# Tuning a minibinder against a Pseudonocardia DUF397 protein

The target is a DUF397 domain-containing protein from Pseudonocardia.

Target sequence: MDGAPTQWMGEFDMHHEDRNGLSAALLPGAVWRKSSFSGHQGNCVEVAELESGEVAVRNSRFPTGPALVFTPAEWTAFVGGVEQGEFPA

Starting binder: DNSFYAMLIKLFKVLLRMLKDPKVRKEIISLIKDLEKEAEKGGSIEKLESYIKKAGEIVKKDPNPEAKQMFELIKDLHLIFIDLIKKKQ

Structure prediction before any mutation:
């Protein structure tokens, strides 16, 4: 899979539908656990790795509420940004 | 590198899909466009937080409770990442 906007999927490949906003309860096989990052801001953010390799995020106060879903590339970029201090004061 | 701006743009687009009131949707579309322009300028963490505050006031007007839940998750995730960046400094 090559190409900047759809690096790991083909341009017309719709097998991995955008699941952002879908109820966290509808993400089968998700094992929700407290993220190591959420320990700094309280216990509200939980993370699950999906079978696709994607990372799902939910608010633990709304376990059936809408989830966020990140591709592995997106998640790696965001975590790397934190470690590199891309948002200094 | 604007990884946090890229992340927030993604998340506001997810939020947009959940909004039911056309006027609220138009306000969020405008906010996303402003955010995209600011990201091209390099972006600052102070301005990023102002966009999150504006989105919160806009989303309160929408009747969909799931959009409000999604906004709270977006805000919590942003705060966790910002706090982690500050601790590394």
């Amino acid at each position: 899979m090559d190409g900047a906007p759809t690096q790991w999927m083909g341009e017309f490949d719709m097998h991995h539908e955008d699941r952002n906003g879908l109820s966290a309860a509808l993400l089968p096989g998700a094992v929700w656990r407290k993220s190591s990052f959420s320990g700094h801001q309280g216990n509200c953010v939980e993370v699950a790795e999906l079978e696709s390799g994607e990372v799902a995020v939910r608010n633990s106060r709304f376990p059936t509420g809408p989830a966020l879903v990140f591709t592995p590339a997106e998640w790696t970029a965001f975590v790397g940004g934190v470690e590199q201090g891309e948002f200094p004061a | 590198d604007n990884s946090f701006y890229a992340m927030l743009i993604k998340l506001f687009k997810v939020l947009l899909r959940m909004l039911k009131d056309p006027k609220v949707r138009k306000e969020i579309i405008s906010l996303i466009k402003d955010l995209e322009k600011e990201a091209e300028k390099g972006g600052s963490i102070e301005k990023l937080e102002s966009y999150i505050k504006k989105a919160g006031e806009i989303v309160k007007k929408d009747p969909n409770p799931e959009a409000k839940q999604m906004f709270e998750l977006i805000k919590d995730l942003h705060l966790i990442f910002i706090d982690l960046i500050k601790k590394k400094q």

All structures and binding changes here are computed predictions, not measurements.

## Step 1: D1S, K10F

The binder's Asp1 grazes target Glu86. Its Lys10, in helix 1, lies against target Phe70, salt-bridges to Glu74 and hydrogen-bonds to the Val69 backbone.

The variant is predicted to preserve affinity, so the starting design remains the baseline. Ser1 finds no steady partner, and Phe10 keeps only the Phe70 contact. Aromatic packing may offset the lost polar bonds.

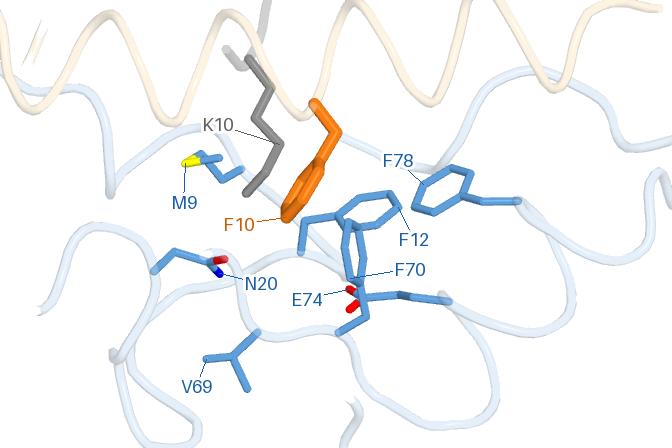
K10F near target Val69, Phe70 and Glu74, with the old side chain gray, the new one orange and target residues blue. Each close-up shows one of several predicted models, with close polar atoms joined by dashes; only those that persist from model to model count as bonds in the text.

## Step 2: I45L, M70K, K88Q

Binder Ile45, in helix 3, touches target Phe87. In helix 4, Met70 rests on target Pro66 and Leu68, and Lys88 on Glu83.

These mutations seem to hurt predicted binding badly and are dropped. The complex can no longer be modelled with confidence. A charge at 70, against nonpolar side chains, is the likeliest cause, though it isn't tested alone.

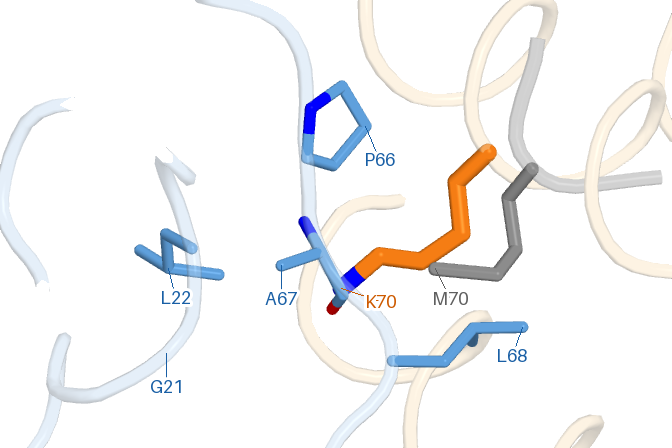
M70K beside target Pro66 and Leu68.

## Step 3: K10F, L73N

The Lys10 swap returns, paired with a change to binder Leu73, which sits against target Val57, Arg58, Asn59 and Leu68.

Against the baseline, predicted binding is essentially unchanged, and neither mutation is kept. Phe10 meets target Phe70, Glu74 and Phe78. Asn73 retains leucine's neighbors and hydrogen-bonds to the backbone of Val57 and Pro66, which may repay the cost of burying an amide.

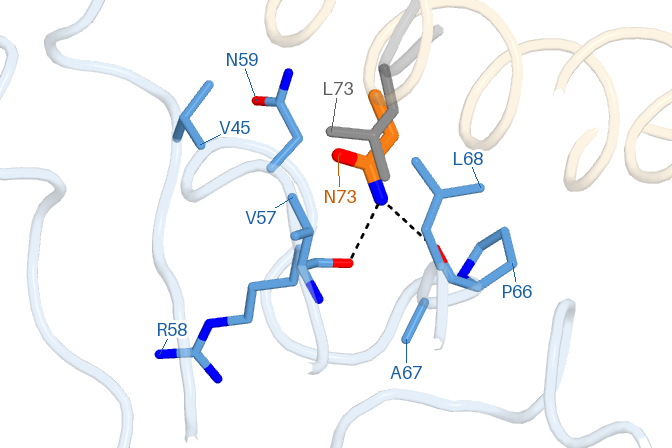
L73N among target Val57, Asn59, Pro66 and Leu68.

## Step 4: D1G, M7V

Binder Asp1 only brushes target Glu86, while Met7 lies across Phe70 and Phe78.

The modelled grip is no tighter or looser, so the baseline stands. Gly1 has no lasting contact, the shorter Val7 reaches only Phe70, and binder Phe4 leaves target Val82 and Phe87. Those lost contacts apparently matter little here.

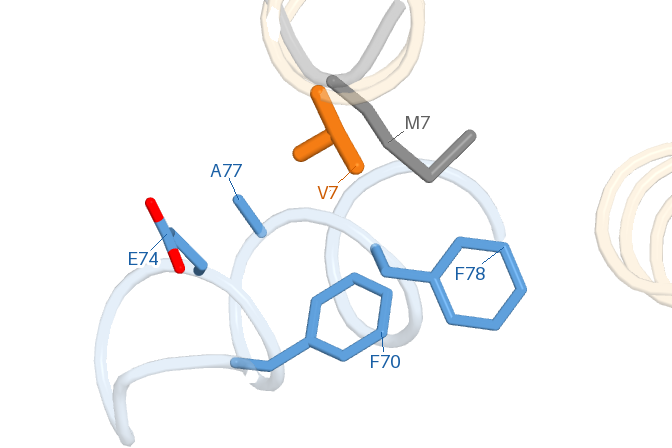
M7V next to target Phe70 and Phe78.

## Step 5: D1S, F4L, L84K

Besides Asp1, this changes binder Phe4, which touches target Val82 and Phe87, and Leu84, which touches Phe37 and Val82.

Together they are a predicted improvement and become the baseline. Neither Ser1 nor Leu4 holds a steady contact. Lys84 keeps leucine's partners, presumably using its hydrocarbon stem while its charge stays in water. The contacts don't explain the gain, and no single mutation can claim it.

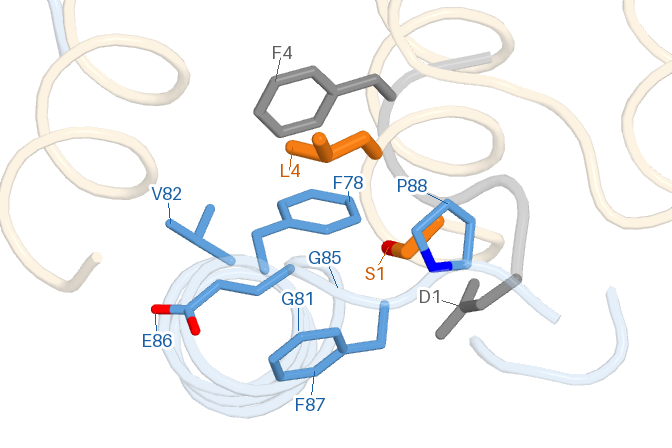
F4L and D1S near target Val82, Glu86 and Phe87.

## Step 6: G43Q, I80T

Binder Gly43 is in a loop with no steady target contact. Ile80, in helix 4, leans on target Phe37 and Val45.

We'd expect binding on par with the baseline, which stays. Gln43 skims target Phe87, and Thr80 keeps Phe37 but loses Val45. Threonine is branched like isoleucine, which may be enough here.

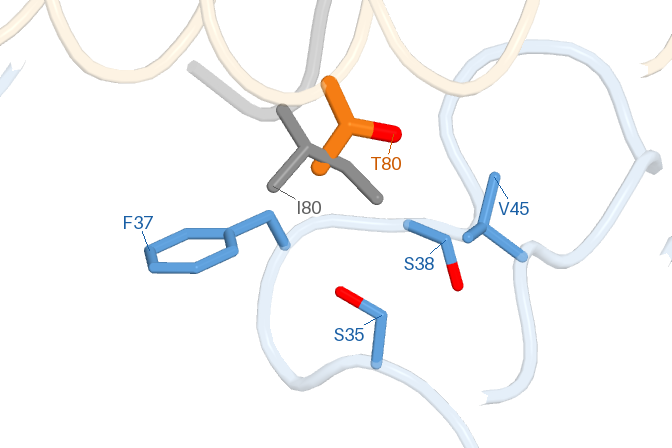
I80T beside target Phe37 and Val45.

## Step 7: G42S, I82Y

Neither the binder's loop residue Gly42 nor its helix 4 residue Ile82 touches the target consistently.

The pair is computed to be affinity-preserving and isn't adopted. Ser42 and Tyr82 also stay off the interface, which probably explains the indifference.

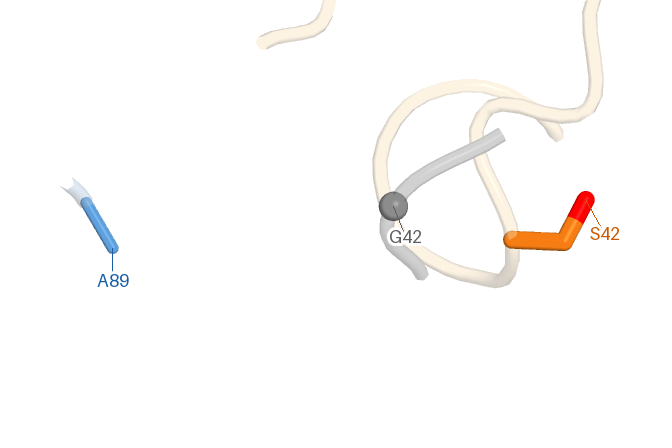
G42S with target Ala89.

## Step 8: K10N, V14Q, G43I

Binder Lys10 has its bonds to target Val69 and Glu74 and lies along Phe70 and Phe78. Val14 touches target Asn20, and Gly43 has no regular partner.

This set seems to hurt predicted binding and is discarded. Asn10 hydrogen-bonds to Glu74 but loses Phe78. Gln14 adds target Leu68 and a bond to the Val69 backbone, while Ile43 grazes Pro88. Binder Arg17 loses its salt bridge to target Asp18 and its bond to Asn20. Since phenylalanine is tolerated at 10, reduced nonpolar surface there, or the disturbance at Arg17, is a better guess than the missing lysine charge.

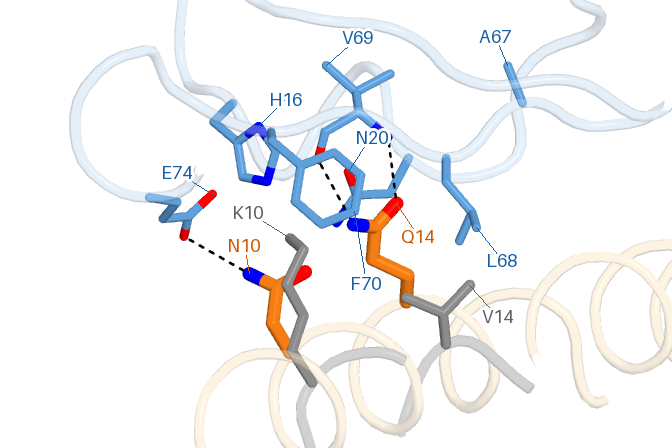
K10N and V14Q near target Asn20, Leu68, Val69 and Glu74.

## Step 9: M7F, D76N

In this baseline, binder Met7 rests on target Phe78, and Asp76 lightly touches Asn43, Val45 and Asn59.

The mutations are predicted to leave binding about where it is and aren't kept. Phe7 spans target Phe70 and Phe78, Asn76 settles against Asn43, and binder Glu72 gains bonds to Asn59 and Arg61. Both swaps roughly conserve size, so they may fit without offering much more.

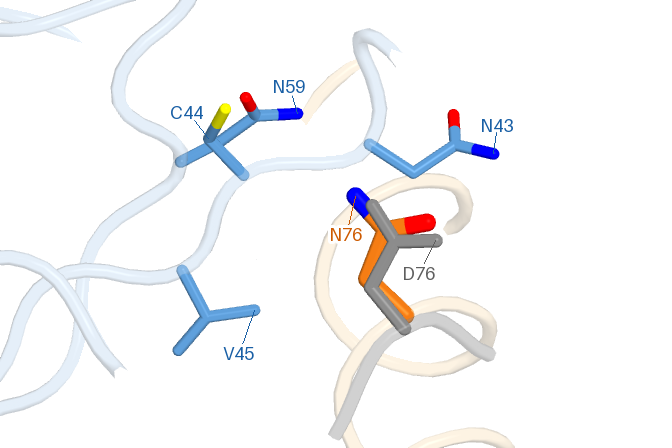
D76N near target Asn43, Val45 and Asn59.

## Step 10: M7Y, M18A, E66M

Binder Met7 touches target Phe78, while Met18 and Glu66 both contact Pro66.

The modelled grip is far looser, so the baseline holds. Tyr7 and Met66 keep their predecessors' partners, but Ala18 loses Pro66, the binder shifts, and its Lys10 leaves target Val69 and Phe70. Trimming Met18 may remove a support, though tyrosine's hydroxyl or the change at 66 could also be responsible.

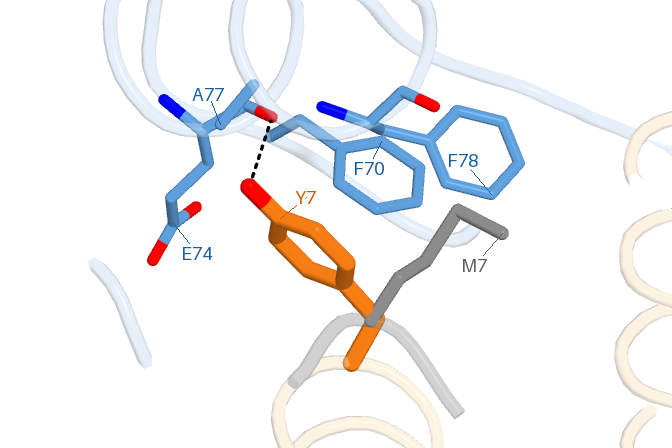
M7Y by target Phe70 and Phe78.

## Step 11: L73N, F81L

Binder Leu73 again sits against target Val57, Arg58, Asn59 and Leu68. Further along helix 4, Phe81 touches target Trp75 and Val82.

The pair is a predicted improvement and is carried forward. Asn73 again bonds to the Val57 and Pro66 backbone, Leu81 nestles against Val79 and Val82, and binder Glu72 engages Asn59 and Arg61. The smaller leucine may let the helix seat better around those hydrogen bonds. L73N brought no net gain alongside K10F, so the benefit may depend on Leu81 or the newer baseline.

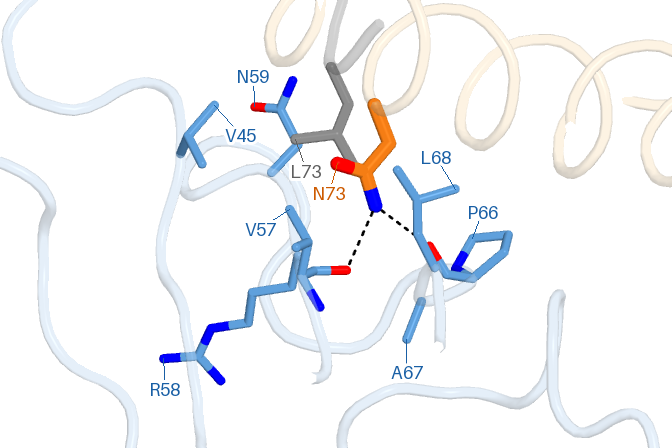
L73N with target Val57, Arg58, Asn59, Pro66 and Leu68.

## Step 12: E72K, L77I, K87R

Binder Glu72 salt-bridges to target Arg61, touches Phe62 and makes a backbone hydrogen bond with Asn59. Leu77 lies on target Leu68 and Phe70, and Lys87 has no steady contact.

We'd expect much weaker binding than the baseline's, so all are dropped. Lys72 still touches Phe62 but puts a positive charge beside Arg61. Ile77 moves to target Phe37 and Val45, and Arg87 stays unengaged. Charge repulsion is the leading suspect.

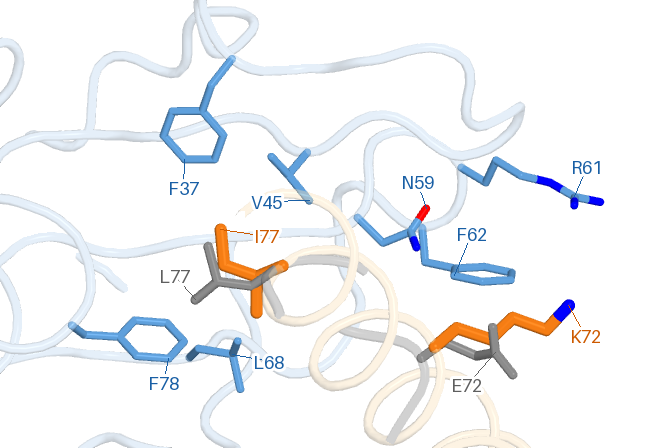
L77I and E72K near target Phe37, Val45, Arg61 and Phe62.

## Step 13: I74M, D76Y

Binder Ile74 touches target Leu68. Asp76 now hydrogen-bonds to target Asn59 and salt-bridges to Arg61.

This variant is predicted to lower affinity sharply and is set aside. Met74 spreads onto target Val57 and Phe70, while Tyr76 gives up its polar bonds and lies against Asn43. Asparagine was tolerated at 76, so tyrosine's bulk may matter more than the lost charge, but crowding by Met74 is also possible.

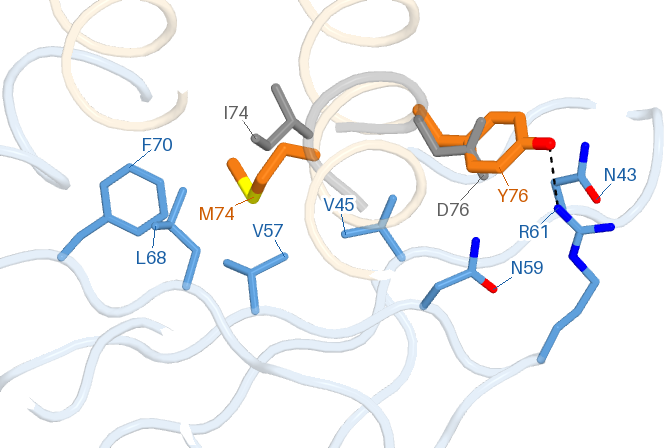
D76Y and I74M near target Asn43, Asn59, Arg61 and Leu68.

## Step 14: L11T, E72V

Binder Leu11 covers target Leu68 and Phe70, and Glu72 has its contacts with Asn59, Arg61 and Phe62.

These mutations seem to help predicted binding and join the baseline. Thr11 keeps leucine's partners, Val72 keeps only Phe62, and binder Lys10 regains Phe70. The Glu72 salt bridge is evidently dispensable. Valine may suit the Phe62 ring, or the smaller threonine may let helix 1 settle, but this step can't separate the two.

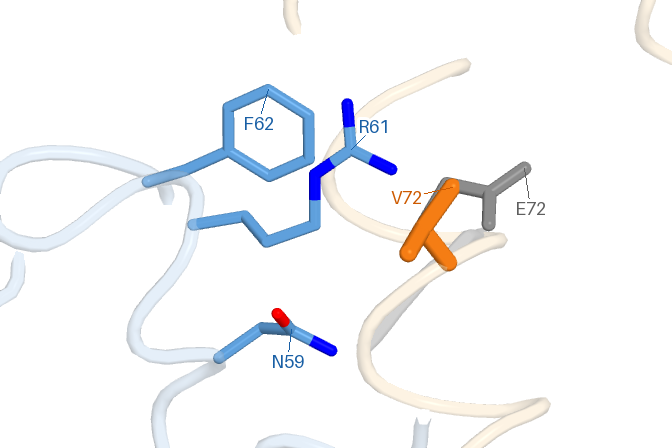
E72V beside target Asn59, Arg61 and Phe62.

## Step 15: M7V, L81I

Binder Met7 lies across target Phe70 and Phe78, and Leu81 against Val79 and Val82.

The result is predicted to be a poorer binder and isn't kept. Val7 holds both rings, but Ile81 switches to target Phe37 and Phe78, and binder Ser3 and Ala6 lose Phe78. M7V was tolerated on an earlier baseline, which tentatively points to isoleucine's branching at 81.

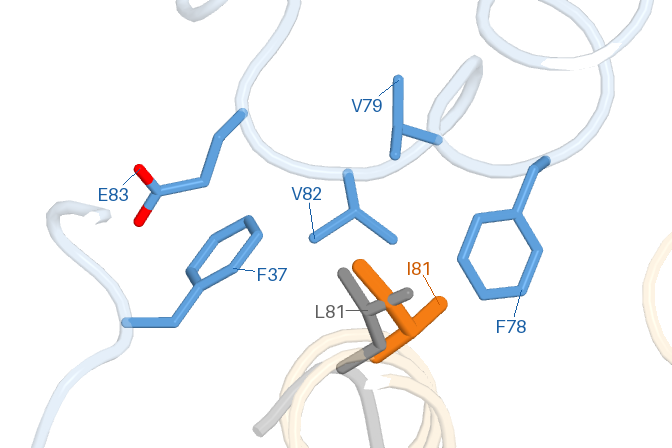
L81I among target Phe37, Phe78, Val79 and Val82.

## Step 16: L77I, L79I

Binder Leu77 now touches target Val57 and Phe70, while Leu79 has no steady contact.

The modelled grip is about the same, and the baseline stays. Ile77 moves to target Val45, apparently trading one nonpolar contact for another, and Ile79 remains unengaged. This tolerance adds to the suspicion of Lys72 in step 12.

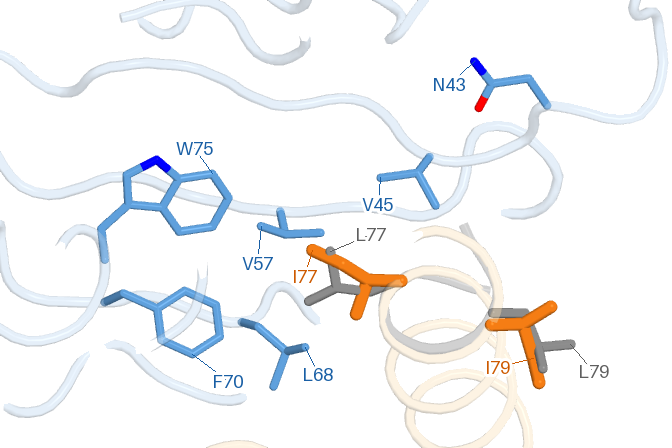
L77I and L79I near target Val45, Val57 and Phe70.

## What this target wants

The best design comes from step 14. It carries D1S, F4L, L11T, E72V, L73N, F81L and L84K, has a confidently modelled interface, and is predicted to bind far better than the start.

Final binder: SNSLYAMLIKTFKVLLRMLKDPKVRKEIISLIKDLEKEAEKGGSIEKLESYIKKAGEIVKKDPNPEAKQMFVNIKDLHLILIDKIKKKQ

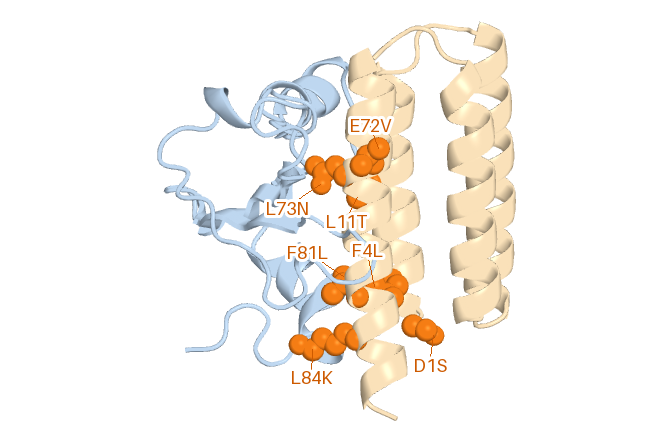
The final complex, with the target pale blue, the binder pale orange and the mutated side chains as orange spheres.

The predictions favor an interface carried by binder helices 1 and 4. In helix 1, that means a nonpolar residue at 7 and a long or aromatic one at 10 for target Phe70 and Phe78, with threonine sufficient at 11. Arg17 pairs with target Asp18, and Met18 and helix 4's Met70 cover Pro66.

Along helix 4, they favor valine at 72 against target Phe62, asparagine at 73 to bond with the Val57 and Pro66 backbone, and a small polar residue at 76. Position 77 takes leucine or isoleucine, while leucine at 81 and lysine at 84 suit the patch around target Val82.

They argue against a charge at 70, a positive charge at 72, a bulky ring at 76, alanine at 18 and isoleucine at 81. Each of these was tried only alongside other mutations, so treat the warnings as inferences.